The binder covers a loop and a neighbouring helix on its target, a RidA family protein from a Cryomorphaceae bacterium. The loop offers prolines, aliphatic side chains and a glutamate, while the helix presents charged and polar groups. The binder is a nanobody, numbered sequentially along its chain rather than by an antibody scheme. Every structure, gain and loss described here is computed, not measured.

Target: MTKKLDFPFSDATIVNNVIYVAGQVGNIPGTNELVPGGIKEETKQTMKNIEGVLLALGSSMDKVFKCTCMLSDISEWGQMSEEYIKFFKDGKRPSRSAFAGTGLALGAKVEIECWAIK

Starting nanobody: QVQLVESGGGLVQAGGSLRLSCAASGFSISDALAAWYRQAPGKEREWVAAIIGEEGATKYADSVKGRFTISRDNAKNTVYLQMNSLKPEDTAVYYCYVDPDDQYWGQGTQVTVSA

In silico complex, binder last:
């Protein structure tokens, strides 16, 4: 049953109609390789990976109410935010926390987790 | 109607070249992640090359570096894979993948490299 691309439930849990999506990074689908192009492209791919998990569970990006953005370098916060915001409608942006740490999975520049209503 | 159509596959002798095309309709490939994967008989599908973003940043699997080049033409809404110095090990069905707002896969095109 477990396929690399069709086992999104290991990347999320559902409790009381809330989907808790685990932190995602900007990997090329079906691989442990990050997309090239730096923080902007990694952020875009990370958000698309989150969207993929939500769609597989019958939800969508417009049902996201909270995200946490984890960076390897806080100086990239602006560029990350610039791509991140494109995934939400004006006036419907979820609440967000963002911070930097010393390292992320796969050596990623960004890792984002989001919570959504089912 | 949304679809990806691969073309350009065929039979070629080792050392030869082929150019695969992947034409998208119903959506724009601009800025999207586009990639080529391949699957040989009895093996799992493996990633080959990727291109992403307005500037067209690229990345390649080690097995094809220096021989294959991924590119795209936004005006023709088409992704390409130029395959040079082909080896029998490159024999596979090649699949185009594009992820604009949703994930799309082509039906595949056969590449056969004879010794």
């Amino acid at each position: 049953m477990t396929k690399k691309l069709d086992f999104p439930f290991s990347d999320a849990t559902i409790v009381n109609n809330v989907i808790y999506v685990a932190g995602q990074v900007g990997n090329i689908p079906g691989t442990n390789e990050l997309v090239p192009g730096g923080i902007k492209e990694e952020t875009k791919q990370t958000m698309k990976n989150i969207e993929g998990v939500l769609l597989a569970l019958g939800s969508s990006m417009d049902k996201v109410f909270k995200c946490t953005c984890m960076l390897s370098d806080i100086s990239e916060w602006g560029q990350m935010s610039e791509e991140y915001i494109k995934f939400f409608k004006d006036g419907k942006r979820p609440s967000r926390s963002a911070f930097a740490g010393t390292g992320l999975a796969l050596g990623a520049k960004v890792e984002i987790e989001c919570w959504a209503i089912k | 109607q949304v679809q990806l159509v691969e073309s350009g596959g065929g039979l070629v002798q080792a050392g030869g070249s082929l150019r695969l095309s992947c034409a998208a309709s119903g959506f724009s490939i601009s800025d999207a992640l586009a990639a080529w994967y391949r699957q040989a008989p009895g093996k799992e599908r493996e990633w080959v090359a990727a291109i992403i973003g307005e500037e067209g940043a690229t990345k390649y699997a080690d097995s094809v570096k220096g021989r294959f080049t991924i590119s795209r033409d936004n005006a023709k809404n088409t992704v390409y894979l130029q395959m040079n110095s082909l080896k029998p090990e490159d024999t596979a069905v090649y699949y185009c993948y594009v992820d604009p707002d949703d994930q799309y896969w082509g039906q595949g095109t056969q590449v056969t490299v004879s010794a």

At the start, the nanobody's framework residues Tyr37 and Trp47 meet the target loop between Ile28 and Glu33, CDR2 lies around target Pro36, and CDR3 reaches target Lys48 on the helix. This design is the first lead, and all mutations are in the binder.

Take S28T+D99N. Ser28 in CDR1 has no lasting target contact, while Asp99 in CDR3 makes a salt bridge and a backbone hydrogen bond with target Lys48. Is this mutant predicted to bind more poorly than the starting design?

Result: No, it is predicted to bind more strongly and becomes the current lead. Thr28 stays off the interface. Asn99 keeps the backbone bond and trades the salt bridge for a hydrogen bond to target Gln45. That trade may help, but neither mutation is tested alone.

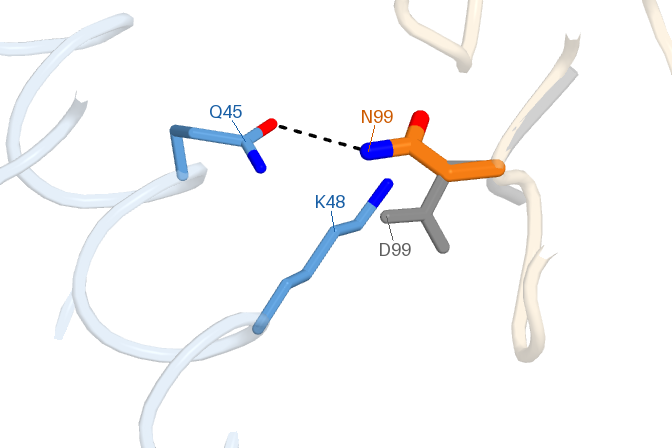
D99N beside target Gln45 and Lys48, with the old side chain gray, the new one orange and target residues blue. In every panel, a dashed line is a polar contact in that particular model; the discussion ignores those that don't recur across predictions.

In I52H+K59I, both changes fall in CDR2. Ile52 rests against target Val35, Pro36 and Glu41. Lys59 pairs with target Glu33, hydrogen-bonds to the Leu34 backbone and touches Pro36. Does this mutant show enhanced predicted affinity?

Result: No, predicted affinity is greatly diminished, and no reliable binding arrangement emerges. Isoleucine cannot supply lysine's polar bonds, a plausible cause, though the histidine may contribute.

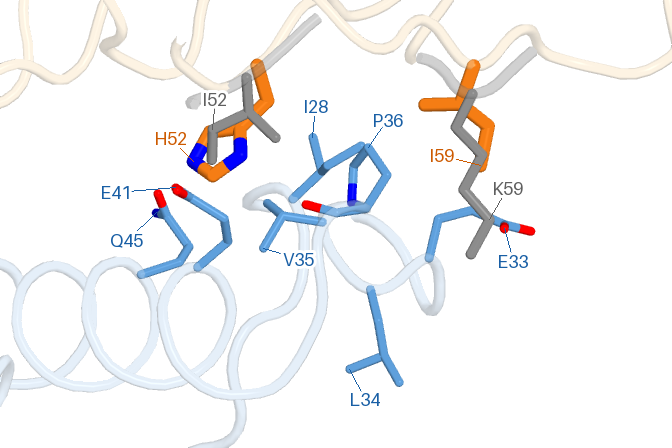
I52H+K59I near target Glu33, Leu34, Val35, Pro36 and Glu41.

In CDR3, Asp102 makes no steady contact and Gln103 only grazes target Pro29. If the binder carried D102S+Q103E, would its modelled binding get stronger?

Result: Yes, modelled binding strengthens, and both mutations are carried forward. Ser102 remains out of contact and Glu103 still grazes target Pro29, so the contacts do not explain the gain.

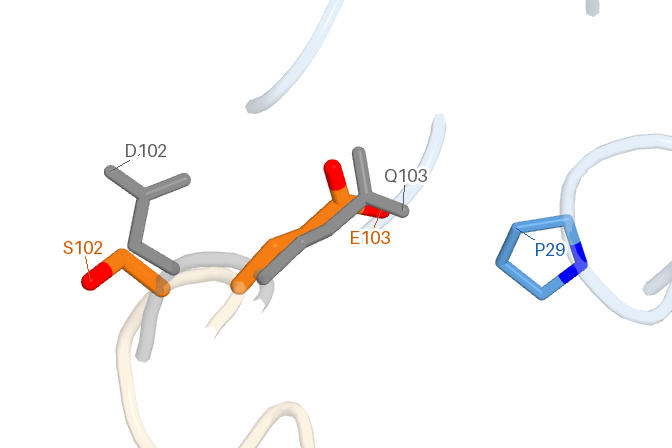
D102S+Q103E with target Pro29.

Tyr97 in CDR3 lies against target Pro29. Is Y97F good or bad for predicted binding?

Result: Bad, as predicted binding falls. Phe97 still lies against the proline, so no lost contact accounts for this. The missing hydroxyl may matter for solvation or for the binder's local shape.

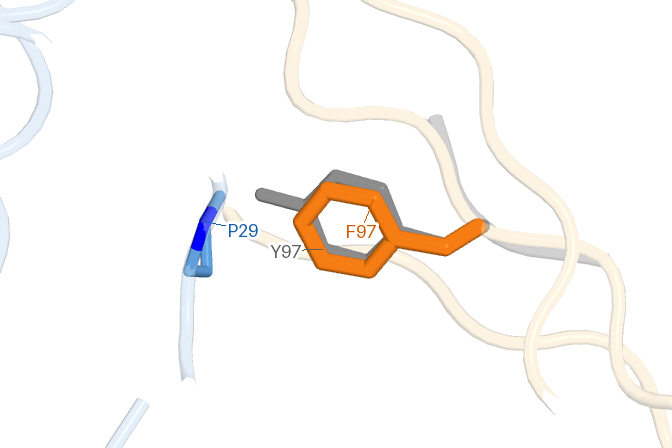
Y97F beside target Pro29.

G53D+E103Q alters Gly53 in CDR2, which brushes target Glu41, and Glu103, which brushes target Pro29. Does it render the binder less effective in the prediction?

Result: Yes, it is predicted to be far less effective, with no dependable placement on the target. Aspartate might repel target Glu41 or strain a turn that needs glycine, but its effect cannot be separated from the reversal at 103.

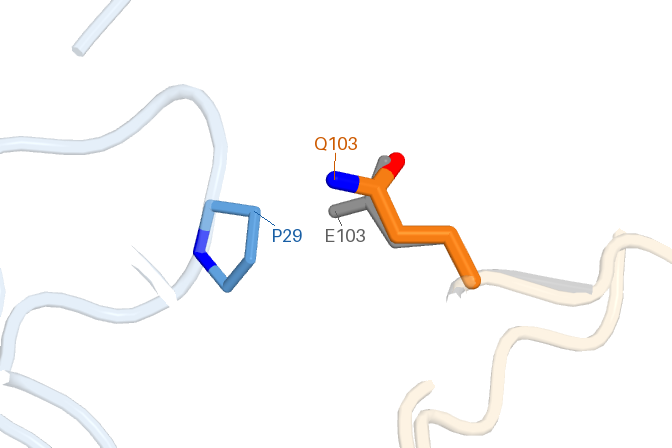
E103Q near target Pro29, with the mutant overlaid on the earlier design's pose.

Ala57 in CDR2 sits against target Pro36. A quick question: does A57F improve computed binding?

Result: No, computed binding is much worse, and the complex becomes uncertain. A phenyl ring is probably too large for a place occupied by a methyl group.

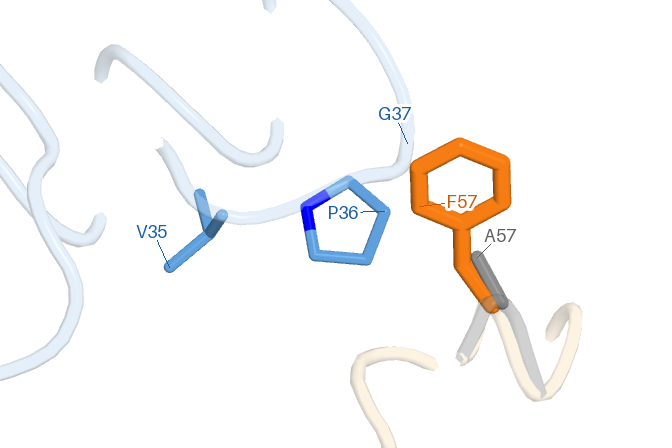
A57F overlaid on the earlier design's pose, near target Val35, Pro36 and Gly37.

I52A shortens the CDR2 side chain that touches target Val35, Pro36 and Glu41. Suppose a colleague expects poorer binding than the current lead's. Does the prediction agree?

Result: No, predicted binding is far stronger, and this mutant becomes the current lead. Ala52 keeps target Pro36 and Glu41 while giving up Val35. A smaller side chain plausibly lets CDR2 settle more comfortably against the target.

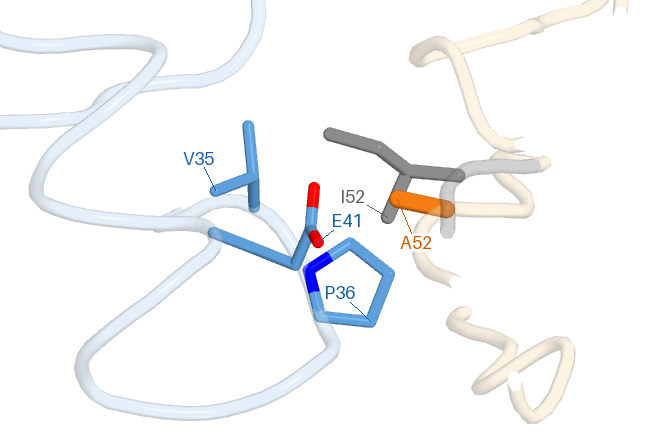
I52A with target Val35, Pro36 and Glu41.

Leu33 in CDR1 now contacts target Pro29 and Val35. Does the L33W mutant show enhanced computed affinity over the current lead?

Result: No, computed affinity is diminished. Trp33 keeps both contacts, reaches target Ile28 and hydrogen-bonds to Gln45, but binder Ala52 loses its contact with target Glu41. The large ring may gain its own contacts at the expense of the fit nearby.

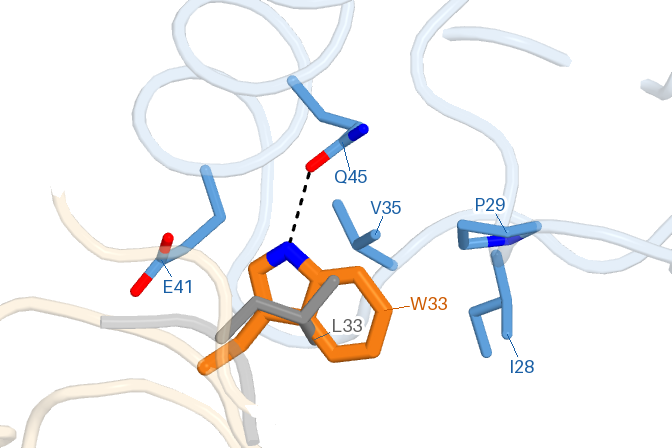
L33W among target Ile28, Pro29, Val35, Glu41 and Gln45.

Ala52 touches target Pro36 and Glu41, and in the current lead Asn99 holds only its backbone bond to target Lys48. With A52E+N99D, would predicted binding get stronger?

Result: No, it is predicted to weaken sharply, leaving no trustworthy pose. Glu52 would bring bulk and a like charge next to target Glu41, a likely problem, although the mutation is not tested alone.

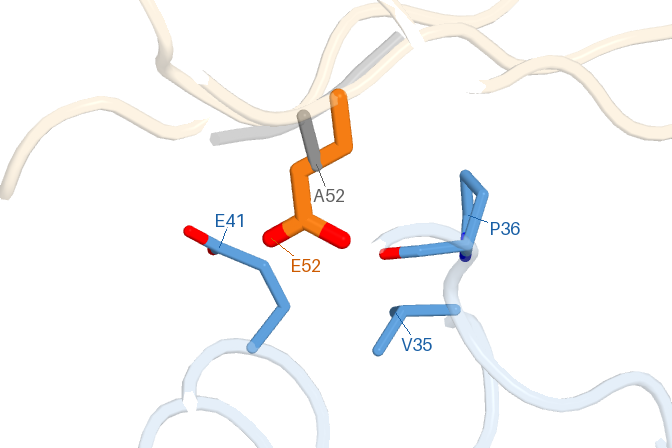
A52E near target Val35, Pro36 and Glu41.

Asp31 in CDR1 forms a salt bridge with target Lys44, and Gly53 skims target Glu41. Is D31E+G53A good or bad for modelled binding?

Result: Bad, since modelled binding declines. Glu31 has no steady contact, Ala53 lightly touches target Glu41 and Lys44, and binder Asn99 gains hydrogen bonds to target Gln45 and Lys48. The lost salt bridge may outweigh those gains, or the added methyl may disturb CDR2.

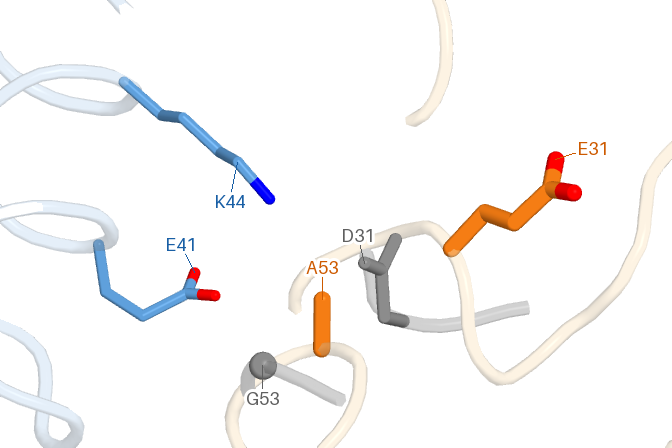
D31E+G53A with target Glu41 and Lys44.

Ala50 in CDR2 nestles against target Ile28 and Pro36. Is A50G expected to make the binder less effective?

Result: Yes, it is expected to bind less effectively. Gly50 loses target Ile28 and scarcely reaches Pro36. Removing the methyl probably leaves a small gap in the hydrophobic packing.

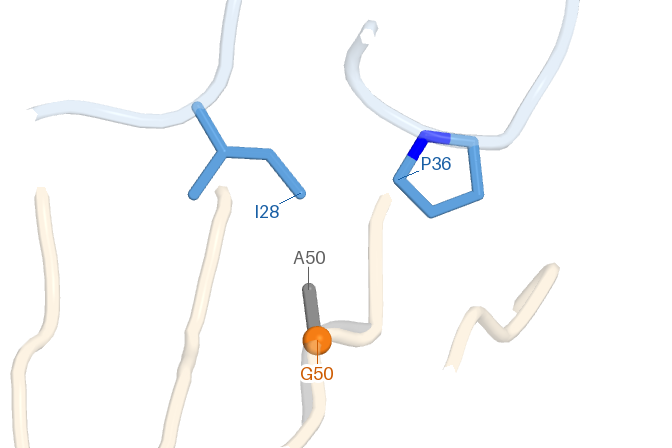
A50G beside target Ile28 and Pro36.

A50G+N99D removes that same methyl from beside target Ile28 and Pro36 and also replaces Asn99, whose backbone bonds to target Lys48. Does the pair make predicted binding better?

Result: No, predicted binding is worse than the current lead's. Asp99 keeps the backbone bond and adds packing and a salt bridge with target Lys48, while Gly50 again hardly meets target Pro36. The restored charge pair apparently fails to make up for the missing methyl.

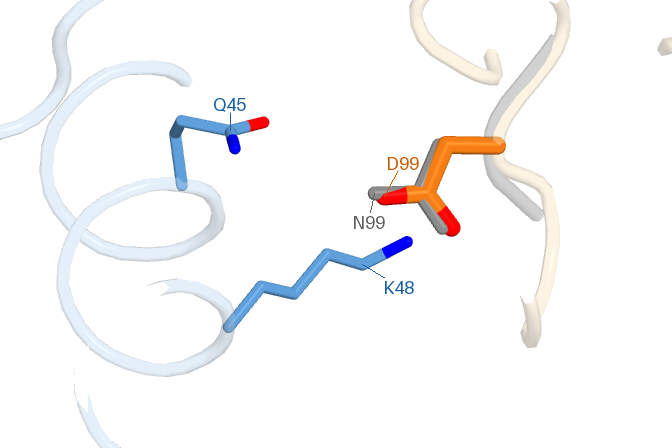
N99D with target Gln45 and Lys48.

A52T+K59L changes Ala52, next to target Pro36 and Glu41, and Lys59, which engages target Glu33, Pro36 and the Leu34 backbone. Is a colleague justified in expecting poorer predicted binding?

Result: Yes, predicted binding is far poorer, and the binder finds no convincing position. Leucine offers hydrocarbon but lacks the amino group behind lysine's polar bonds. Branched threonine may also crowd position 52.

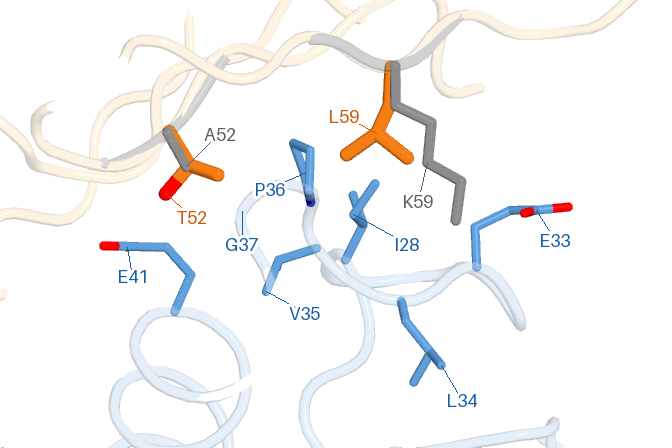
A52T+K59L overlaid on the earlier design's pose, near target Glu33, Leu34, Pro36 and Glu41.

Gly53 just reaches target Glu41, and Ala57 leans on target Pro36. Does G53N+A57V show enhanced modelled affinity?

Result: No, modelled affinity is diminished. Asn53 now presses against target Glu41 and Val57 retains target Pro36, so the contacts give no clear cause. Extra bulk at either position may strain CDR2.

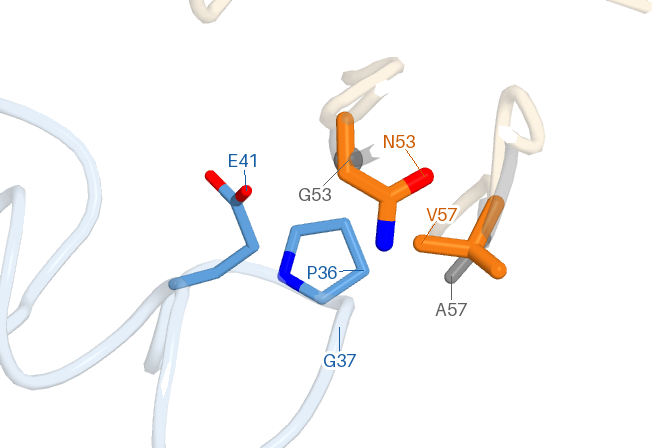
G53N+A57V near target Pro36, Gly37 and Glu41.

Leu33 covers target Pro29 and Val35, while Glu103 has only a glancing contact with that proline. If the binder carried L33R+E103G, would computed binding strengthen?

Result: No, computed binding weakens greatly, and the pose is unresolved. Arginine would put a charge against a nonpolar patch, and glycine may loosen CDR3. Either or both could be responsible.

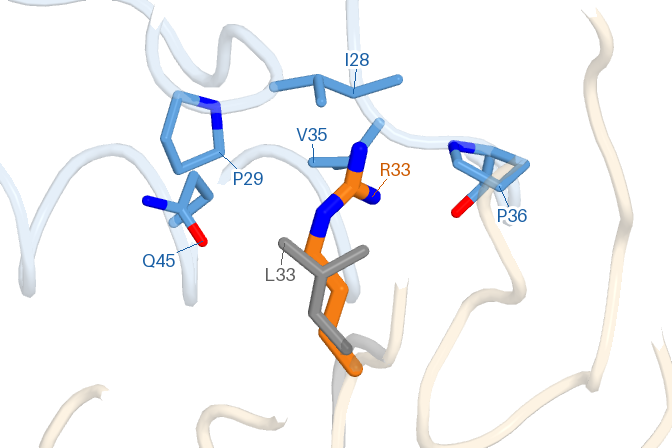
L33R overlaid on the earlier design's pose, near target Ile28, Pro29, Val35, Pro36 and Gln45.

Lys59 lies along target Glu33 and Pro36, forming a salt bridge with the former and a hydrogen bond to the Leu34 backbone. Is K59F good or bad for predicted binding?

Result: Very bad, with predicted binding much weaker and no reliable complex. This single mutation shows that position 59 matters on its own. All three hydrophobic replacements tried here accompany large losses, suggesting that lysine's polar bonds anchor the loop.

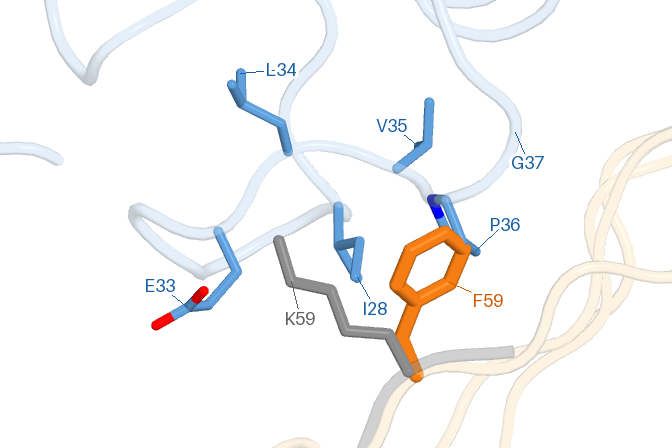
K59F overlaid on the earlier design's pose, near target Glu33, Leu34 and Pro36.

A50L enlarges Ala50, which meets target Ile28 and Pro36. Does it render the binder less effective in the model?

Result: Yes, it is modelled as far less effective. Leu50 keeps both contacts, but binder Ala52 loses target Pro36 and Glu41. Leucine probably props the surfaces apart, whereas glycine leaves too little to fill the space.

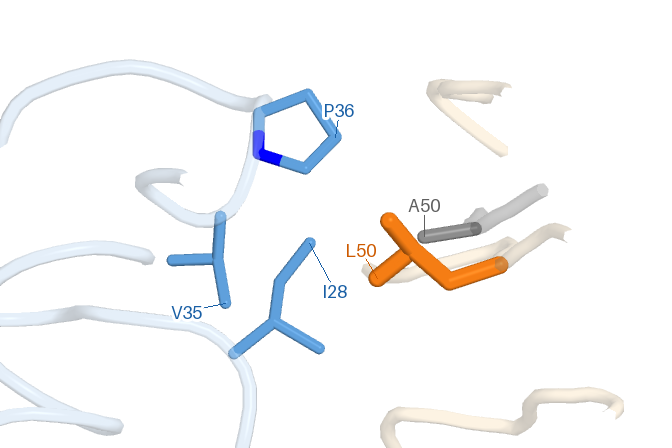
A50L with target Ile28, Val35 and Pro36.

The best design overall carries S28T+I52A+D99N+D102S+Q103E. It is predicted to bind far better than the starting nanobody, and its interface is modelled with confidence.

Final nanobody: QVQLVESGGGLVQAGGSLRLSCAASGFTISDALAAWYRQAPGKEREWVAAIAGEEGATKYADSVKGRFTISRDNAKNTVYLQMNSLKPEDTAVYYCYVNPDSEYWGQGTQVTVSA

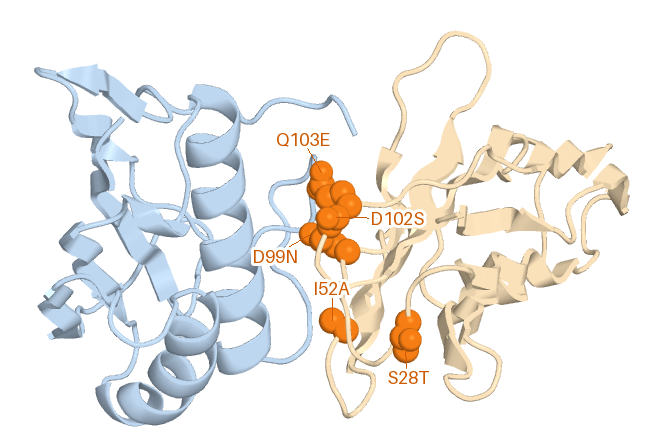
The whole final complex, with the target pale blue, the binder pale orange and side chains that differ from the start as orange spheres.

Against this target, the predictions favor small CDR2 side chains around target Pro36, with alanine at binder positions 50, 52 and 57. I52A is the one gain traced to a single mutation, and alanine at 50 outperforms both glycine and leucine. They also favor binder Lys59, whose charged tip engages target Glu33 and the Leu34 backbone. Near target Pro29, binder Leu33 is preferred to tryptophan and Tyr97 to phenylalanine. Framework Tyr37 and Trp47 contact the same loop and Arg45 touches target Met1, though none of these is varied.

On the helix, the favored design pairs binder Asp31 with target Lys44 and holds target Lys48 through the backbone of binder Asn99 and Pro100. Support for binder Thr28, Asp31, Gly53, Asn99, Ser102 and Glu103 comes only from paired mutations. The predictions argue against bulk at binder positions 33, 50, 52 and 57, against hydrophobic replacements for Lys59 and, more tentatively, against acidic side chains facing target Glu41.